The target is a STAS domain-containing protein from Micromonospora: MDRSDPAVPVIGVGGDLAYATAAPLRAEVDRLLAGRPATLVLDFADLLFLDSTGLSVIVHAWREGQQVGTRIELRAVPRFLETILDLTGVTGLLDRAPVDDRTGPPATGSAASA

The starting binder is a nanobody (VHH): QVQLVESGGGLVQPGGSLRLSCAASGFPFSDFWMNWVRQPPGKGLEWVSGIDDDGDFTTYADSVEGRFTIIRDNDKKMVYLQMTSLKTEDTAVYYCAKDAFPVSPDGTLEISAASEGQGTQVTVSS

Co-folded model of the target and the binder:
């Protein structure tokens, strides 16, 4: 079993993840998801602060991962971030495995009204 | 210059309904996750509900799940909280908050620093 698989990209997120710093992370997430890895890791070992814009980037990563079959994994989550994720239910969102359907694009007409 | 103005509170009986409104200005509203928080009498702030920047993801505290609905209108810069099946324990001052969770560096959740408005009083009493 080879644990040195280079197909598992990792983004280190340090310092403040907030309005002024969120755009570069969003762009890096989008860049790495273009390769459609099985998993994308966000590593928070050095994270010091998060606001609502930072939380939106985490949800964005999950949403875009769902579209390309990538699981979003959070690593080294500090207690304050764990508290926010649990409080908002984002933890439950991230536990869902993406549907690995590589046979074609999603149907464009699936937005039927109820 | 951030301004959040809450309204729509009032006195209702248990089982009643209210719709709270929050008018936002002074920041790029459509880029921000928005929240409702509340302060019950004699208690600290508690988070009630959140909605992401485009409105596709909504989340609720367990105590209000299934009874409250958060909605946003980015064109009008408005956030709403539709409350139904109100209970006496829902009595509180309700605030809308632009930041999801201002967290101090020591990991303590500090909701009060995100509250910019005067709030709106909801009283549920028989």
């Amino acid at each position: 079993m080879d644990r040195s698989d280079p197909a598992v990209p990792v983004i280190g997120v340090g310092g403040d993840l907030a309005y002024a710093t969120a755009a570069p992370l969003r762009a890096e997430v989008d860049r790495l998801l273009a390769g459609r890895p099985a998993t994308l890791v966000l590593d928070f070992a050095d994270l010091l602060f998060l606001d609502s814009t930072g939380l939106s980037v985490i949800v964005h990563a999950w949403r875009e991962g769902q579209q390309v079959g990538t699981r979003i994994e959070l690593r080294a989550v500090p207690r304050f971030l764990e508290t926010i994720l649990d409080l908002t239910g984002v933890t439950g969102l991230l536990d869902r495995a993406p549907v690995d359907d590589r046979t074609g694009p999603p149907a464009t007409g699936s937005a039927a009204s109820a | 210059q951030v301004q959040l103005v809450e309204s729509g509170g009032g006195l209702v009986q248990p089982g009643g309904s209210l719709r709270l409104s929050c008018a936002a200005s002074g920041f790029p509203f459509s880029d921000f996750w928005m929240n409702w928080v509340r302060q019950p009498p004699g208690k600290g702030l508690e988070w009630v509900s959140g909605i992401d920047d485009d409105g596709d993801f909504t989340t609720y505290a367990d105590s209000v799940e299934g009874r409250f609905t958060i909605i946003r209108d980015n064109d009008k810069k408005m956030v709403y909280l539709q409350m139904t099946s109100l209970k006496t324990e829902d009595t509180a001052v309700y605030y809308c908050a632009k930041d999801a969770f201002p967290v101090s560096p020591d990991g303590t959740l500090e909701i009060s620093a995100a509250s910019e408005g005067q709030g709106t009083q909801v009283t549920v009493s028989s």

The site is mostly helical. Target Leu55, Val59, Phe80, Ile84, Leu87, Val90 and Leu93 form a hydrophobic surface, accompanied by the more polar Tyr19, Asp51, Ser52 and Arg63. The nanobody meets it with all three CDR loops and framework residues such as Trp47. Numbering is sequential along each chain, with no antibody scheme applied. All structures and binding outcomes here are computed, and none comes from an experiment.

The starting design is the first reference, meaning the best design so far. Against it, F32S with D99Y is predicted to bind worse. Binder Phe32, in CDR1, rests against target Tyr19, while Asp99, in CDR3, lies near the like charge of target Asp51. Relieving that repulsion sounds useful, but any benefit may be outweighed by losing the ring at 32. The candidate cannot be placed reliably on the target, so its new contacts are unknown.

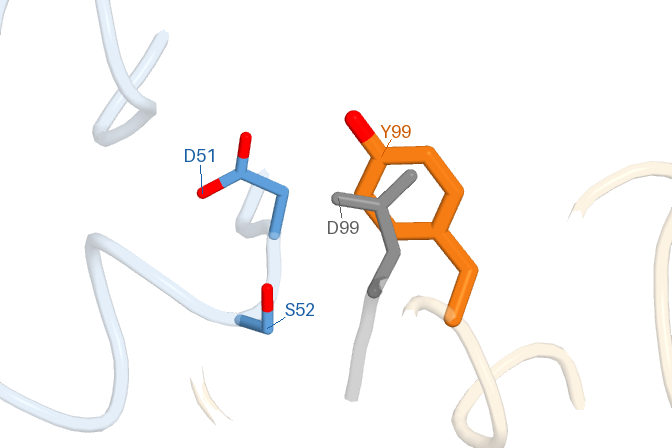
D99Y near target Asp51 and Ser52, with the old side chain gray, the new one orange and target residues blue. Each close-up shows one of several predicted models, with close polar atoms joined by dashes; the description keeps to bonds found in a majority of the models.

Combining F32M with W33I is expected to reduce affinity sharply. Binder Trp33 lies against target Ser52, Leu55 and Val59, so this candidate removes neighbouring aromatic contacts from CDR1. Both replacements are hydrophobic, yet no dependable binding mode emerges, suggesting that size and shape matter as well.

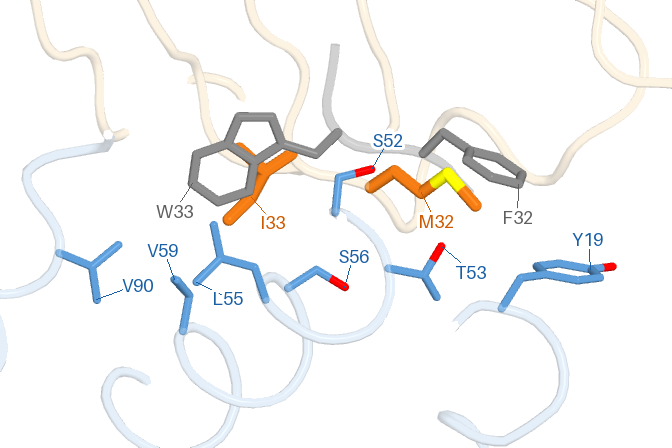
W33I and F32M with target Tyr19, Ser52, Leu55 and Val59.

F32R alone is predicted to bind worse. Arginine can stack on a tyrosine, but the modelled complex is too uncertain to show that happening at target Tyr19. A flexible, charged side chain is probably a poor substitute for the phenyl ring there.

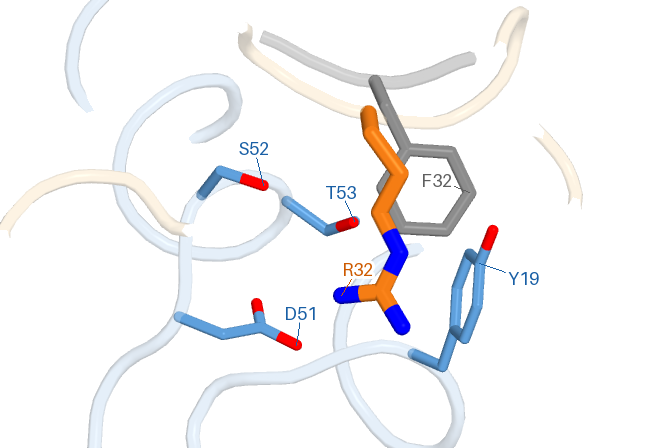
F32R beside target Tyr19, Asp51, Ser52 and Thr53.

In CDR3, V103F is expected to reduce affinity. The reference valine sits against target Phe80 and Ile84. Phenylalanine suits that chemistry but may be too bulky for the space, although without a settled pose a clash is only a guess.

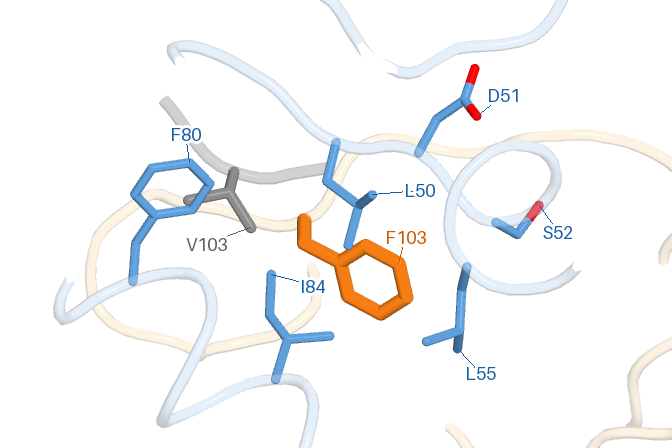
V103F among target Leu50, Leu55, Phe80 and Ile84.

The F101S candidate is predicted to bind worse. Binder Phe101 reaches from CDR3 to target Leu55, Ile84, Leu87 and Thr88, bridging two helical stretches. A small, polar serine would leave much of that surface uncovered, which may be why the candidate finds no convincing position.

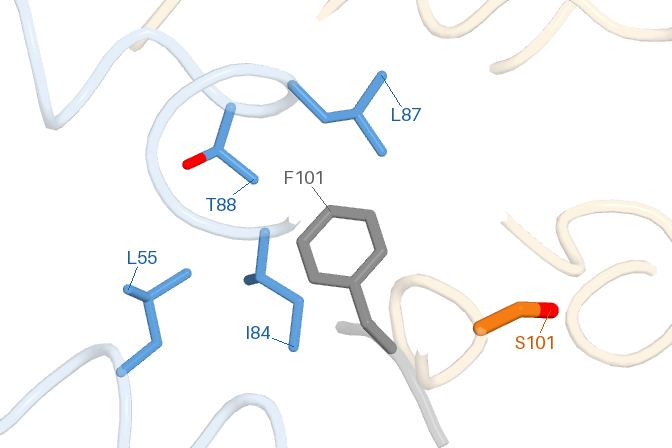
F101S facing target Leu55, Ile84, Leu87 and Thr88.

F101E, at the same position, is expected to reduce affinity. Its geometry is also unresolved. Glutamate reaches further than serine, but occupying the ring's place would mean stripping water from a charge among largely nonpolar neighbours, a likely penalty.

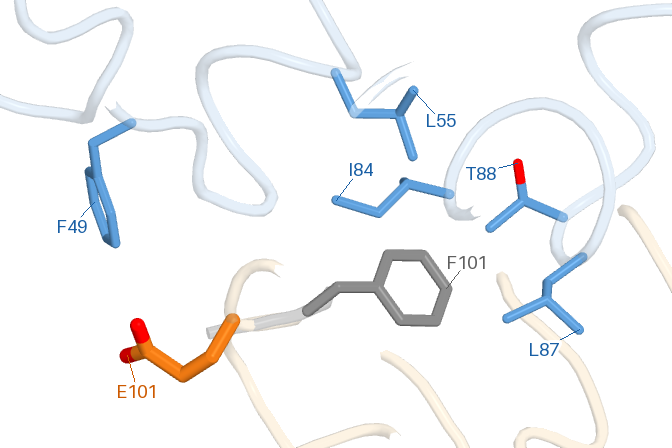
F101E with target Phe49, Leu55, Ile84 and Leu87.

F32S by itself is predicted to bind worse. This isolates half of the first candidate: exchanging the ring that meets target Tyr19 for serine is enough to lose a well-defined complex. Whether D99Y helps or harms on its own remains open.

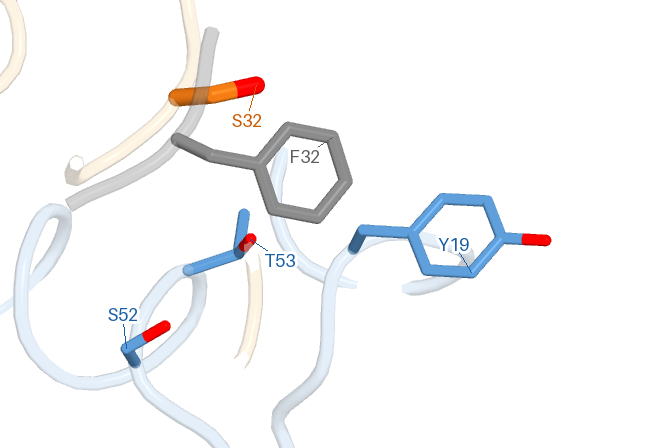
F32S beside target Tyr19, Ser52 and Thr53.

Together, the CDR3 substitutions P105T and G107D are expected to reduce affinity. Binder Pro105 only grazes target Leu48, as Gly107 does target Phe80, and the candidate's placement is uncertain, so contacts explain little. Proline restricts the backbone and glycine permits unusual turns, so replacing them may disturb the loop's shape.

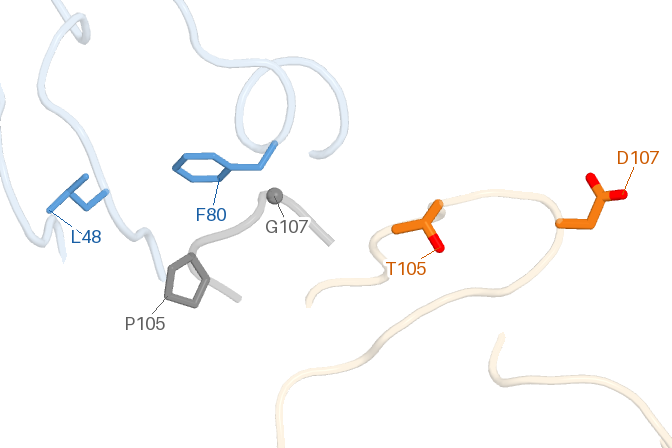
G107D and P105T laid onto the earlier design's pose, near target Leu48 and Phe80.

W33T with D54W is predicted to bind much worse. It removes both the tryptophan that covers target Leu55 and Val59 and the salt bridge from CDR2 Asp54 to target Arg63. There is no trustworthy pose to show what the new tryptophan does, and the cost cannot be divided between the substitutions.

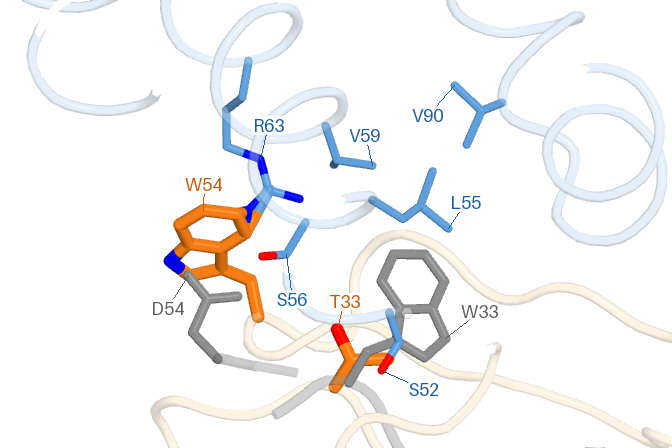
W33T and D54W with target Ser52, Leu55, Val59 and Arg63.

Pairing P28S with F32H leaves predicted binding about the same. In the reference, both binder residues lean on target Tyr19. Ser28 hardly reaches it, but His32 keeps the packing and adds a hydrogen bond to target Thr53. Set beside serine and arginine, histidine suggests that position 32 needs a flat ring and tolerates some polarity. The starting design remains the reference.

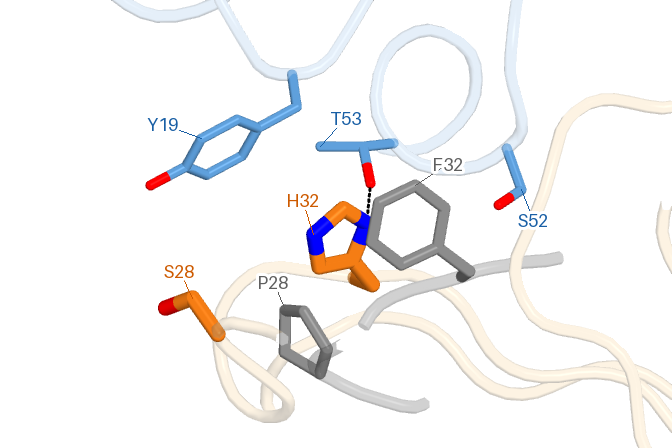
F32H and P28S around target Tyr19, Ser52 and Thr53.

K98T plus A100M, near the start of CDR3, is expected to reduce affinity. Binder Lys98 makes a backbone hydrogen bond to target Ser52, while Ala100 has no consistent partner on the target. A backbone bond could survive a side-chain swap, so the effect may come through loop conformation, but the candidate's structure is too doubtful to tell.

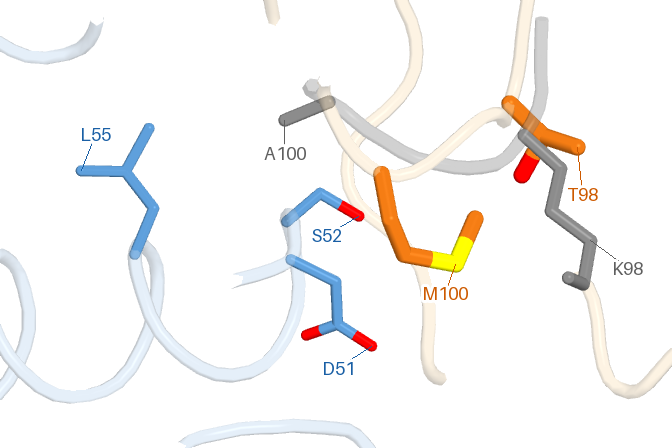
A100M and K98T near target Asp51, Ser52 and Leu55.

With F57L in CDR2, the nanobody is predicted to bind worse. Phe57 covers target Val59, Val90 and Leu93. Leucine keeps the hydrophobic character but yields no clear docking arrangement, perhaps because it cannot span that patch as the broader ring does.

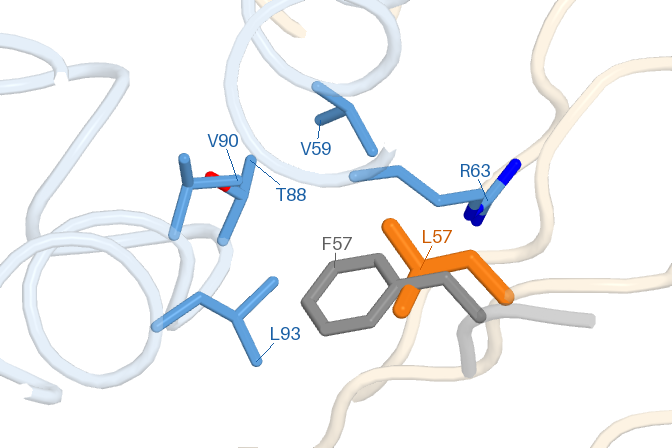
F57L facing target Val59, Val90 and Leu93.

For D99G with F101Y, the expected reduction in affinity is large. Glycine removes the charge near target Asp51 but may loosen CDR3, while tyrosine brings a hydroxyl to the position facing target Leu55, Ile84 and Leu87. Either could be responsible, and no reliable complex is available to distinguish them.

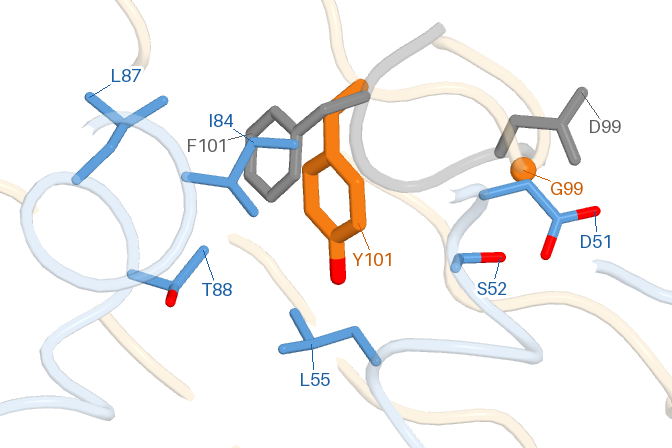
F101Y and D99G with target Asp51, Leu55, Ile84 and Leu87.

D56G in CDR2 with L109V in CDR3 is predicted to bind better. Position 56 only brushes target Arg63, before and after. Binder Leu109 skims target Ile84 and Leu87, whereas the shorter Val109 settles against Phe80 and Ile84. Elsewhere, binder Phe32 gains contact with target Thr53, and binder Val103 loses its packing on Ile84. A closer hydrophobic fit at 109 is a plausible explanation, though the glycine may contribute too. This candidate becomes the reference.

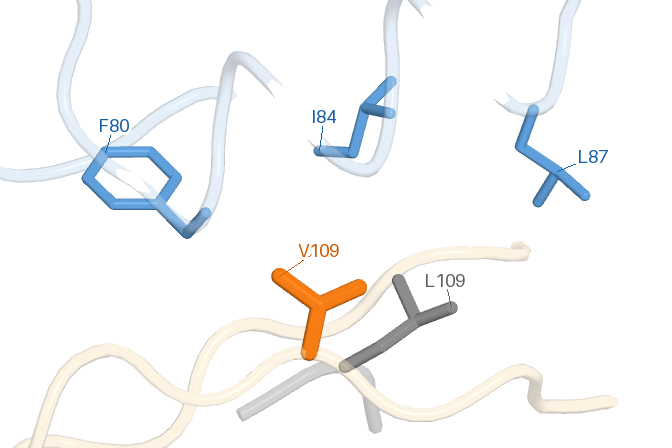
L109V beside target Phe80, Ile84 and Leu87.

On that new background, W33S is expected to reduce affinity greatly. Binder Trp33 has a backbone hydrogen bond to target Ser52 and lies across Ser52, Leu55 and Val59. With serine, the binding mode becomes uncertain. This single substitution points to the large indole as an anchor, consistent with both earlier candidates that replace it. The reference keeps Trp33.

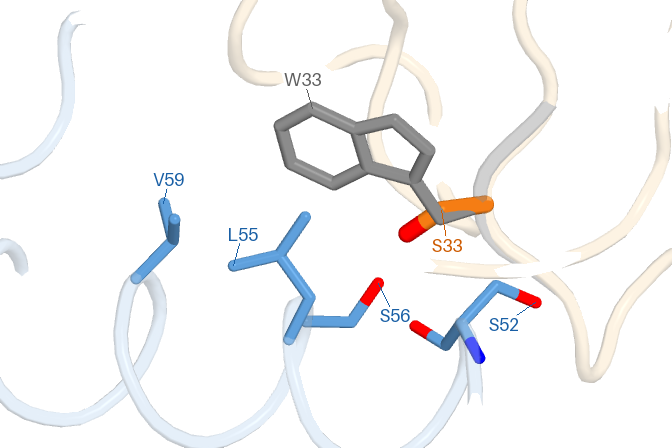
W33S laid onto the earlier design's pose, with target Ser52, Leu55, Ser56 and Val59.

The V103I candidate is predicted to bind better. In the current reference, Val103 packs only against target Phe80. Isoleucine keeps that contact, recovers Ile84 and reaches Phe49. One extra carbon appears to fill space that a rigid phenyl ring may overfill, although V103F belongs to the earlier background. V103I is carried forward.

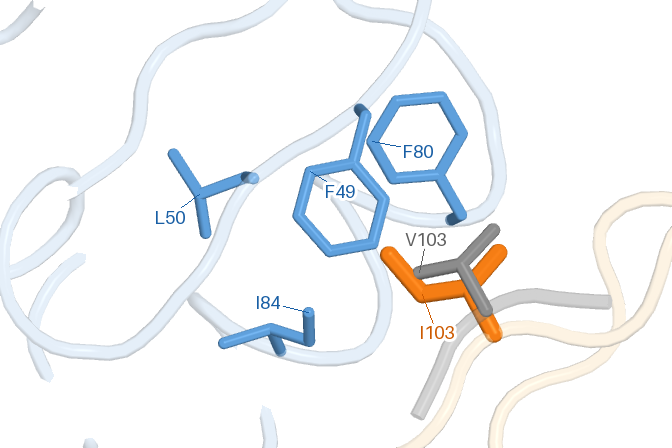
V103I among target Phe49, Leu50, Phe80 and Ile84.

Adding D53Y in CDR2 and P102D in CDR3 is expected to enhance affinity. Binder Asp53 has a salt bridge to target Arg26, plus packing and a backbone hydrogen bond with Ser56, whereas Tyr53 makes only glancing contact with either. Position 102 has no steady target partner before or after. Binder Asp52 gains a hydrogen bond to target Ser56, while binder Pro28 and Trp33 lose packing against target Tyr19 and Thr88, respectively. These contacts do not readily explain the gain, and neither substitution can be credited alone. Both join the reference.

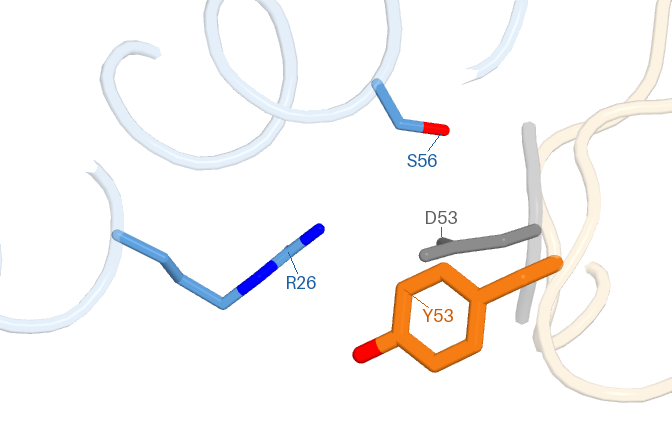
D53Y near target Arg26 and Ser56.

The best design overall carries D53Y, D56G, P102D, V103I and L109V. It has a confidently modelled interface and is predicted to bind far better than the starting nanobody.

Its sequence is: QVQLVESGGGLVQPGGSLRLSCAASGFPFSDFWMNWVRQPPGKGLEWVSGIDYDGGFTTYADSVEGRFTIIRDNDKKMVYLQMTSLKTEDTAVYYCAKDAFDISPDGTVEISAASEGQGTQVTVSS

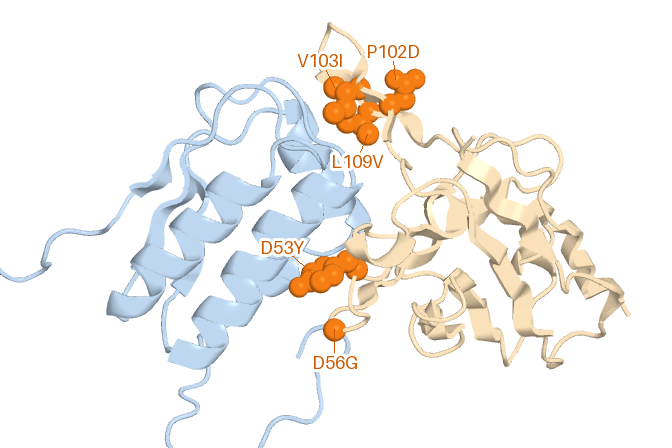
The whole final complex, with the target pale blue, the binder pale orange and the side chains that differ from the start as orange spheres.

For this target, the predictions favor an aromatic core on the binder: Trp33 against target Ser52 and Leu55, Phe57 against Val59 and Leu93, and Phe101 against Ile84, Leu87 and Thr88. Binder position 32 appears to need a ring facing target Tyr19, with histidine tolerated alongside P28S. Around target Phe80 and Ile84, the preference is for compact, branched hydrophobic side chains such as binder Ile103 and Val109.

The favored design also pairs binder Asp54 with target Arg63 and binder Asp52 with target Ser56, while binder Trp47 and Thr59 engage target Thr88, though no candidate tests these individually. The predictions argue against shrinking the core aromatics, putting polar or charged groups at 101, placing a bulky ring at 103, or replacing Pro105 and Gly107 together.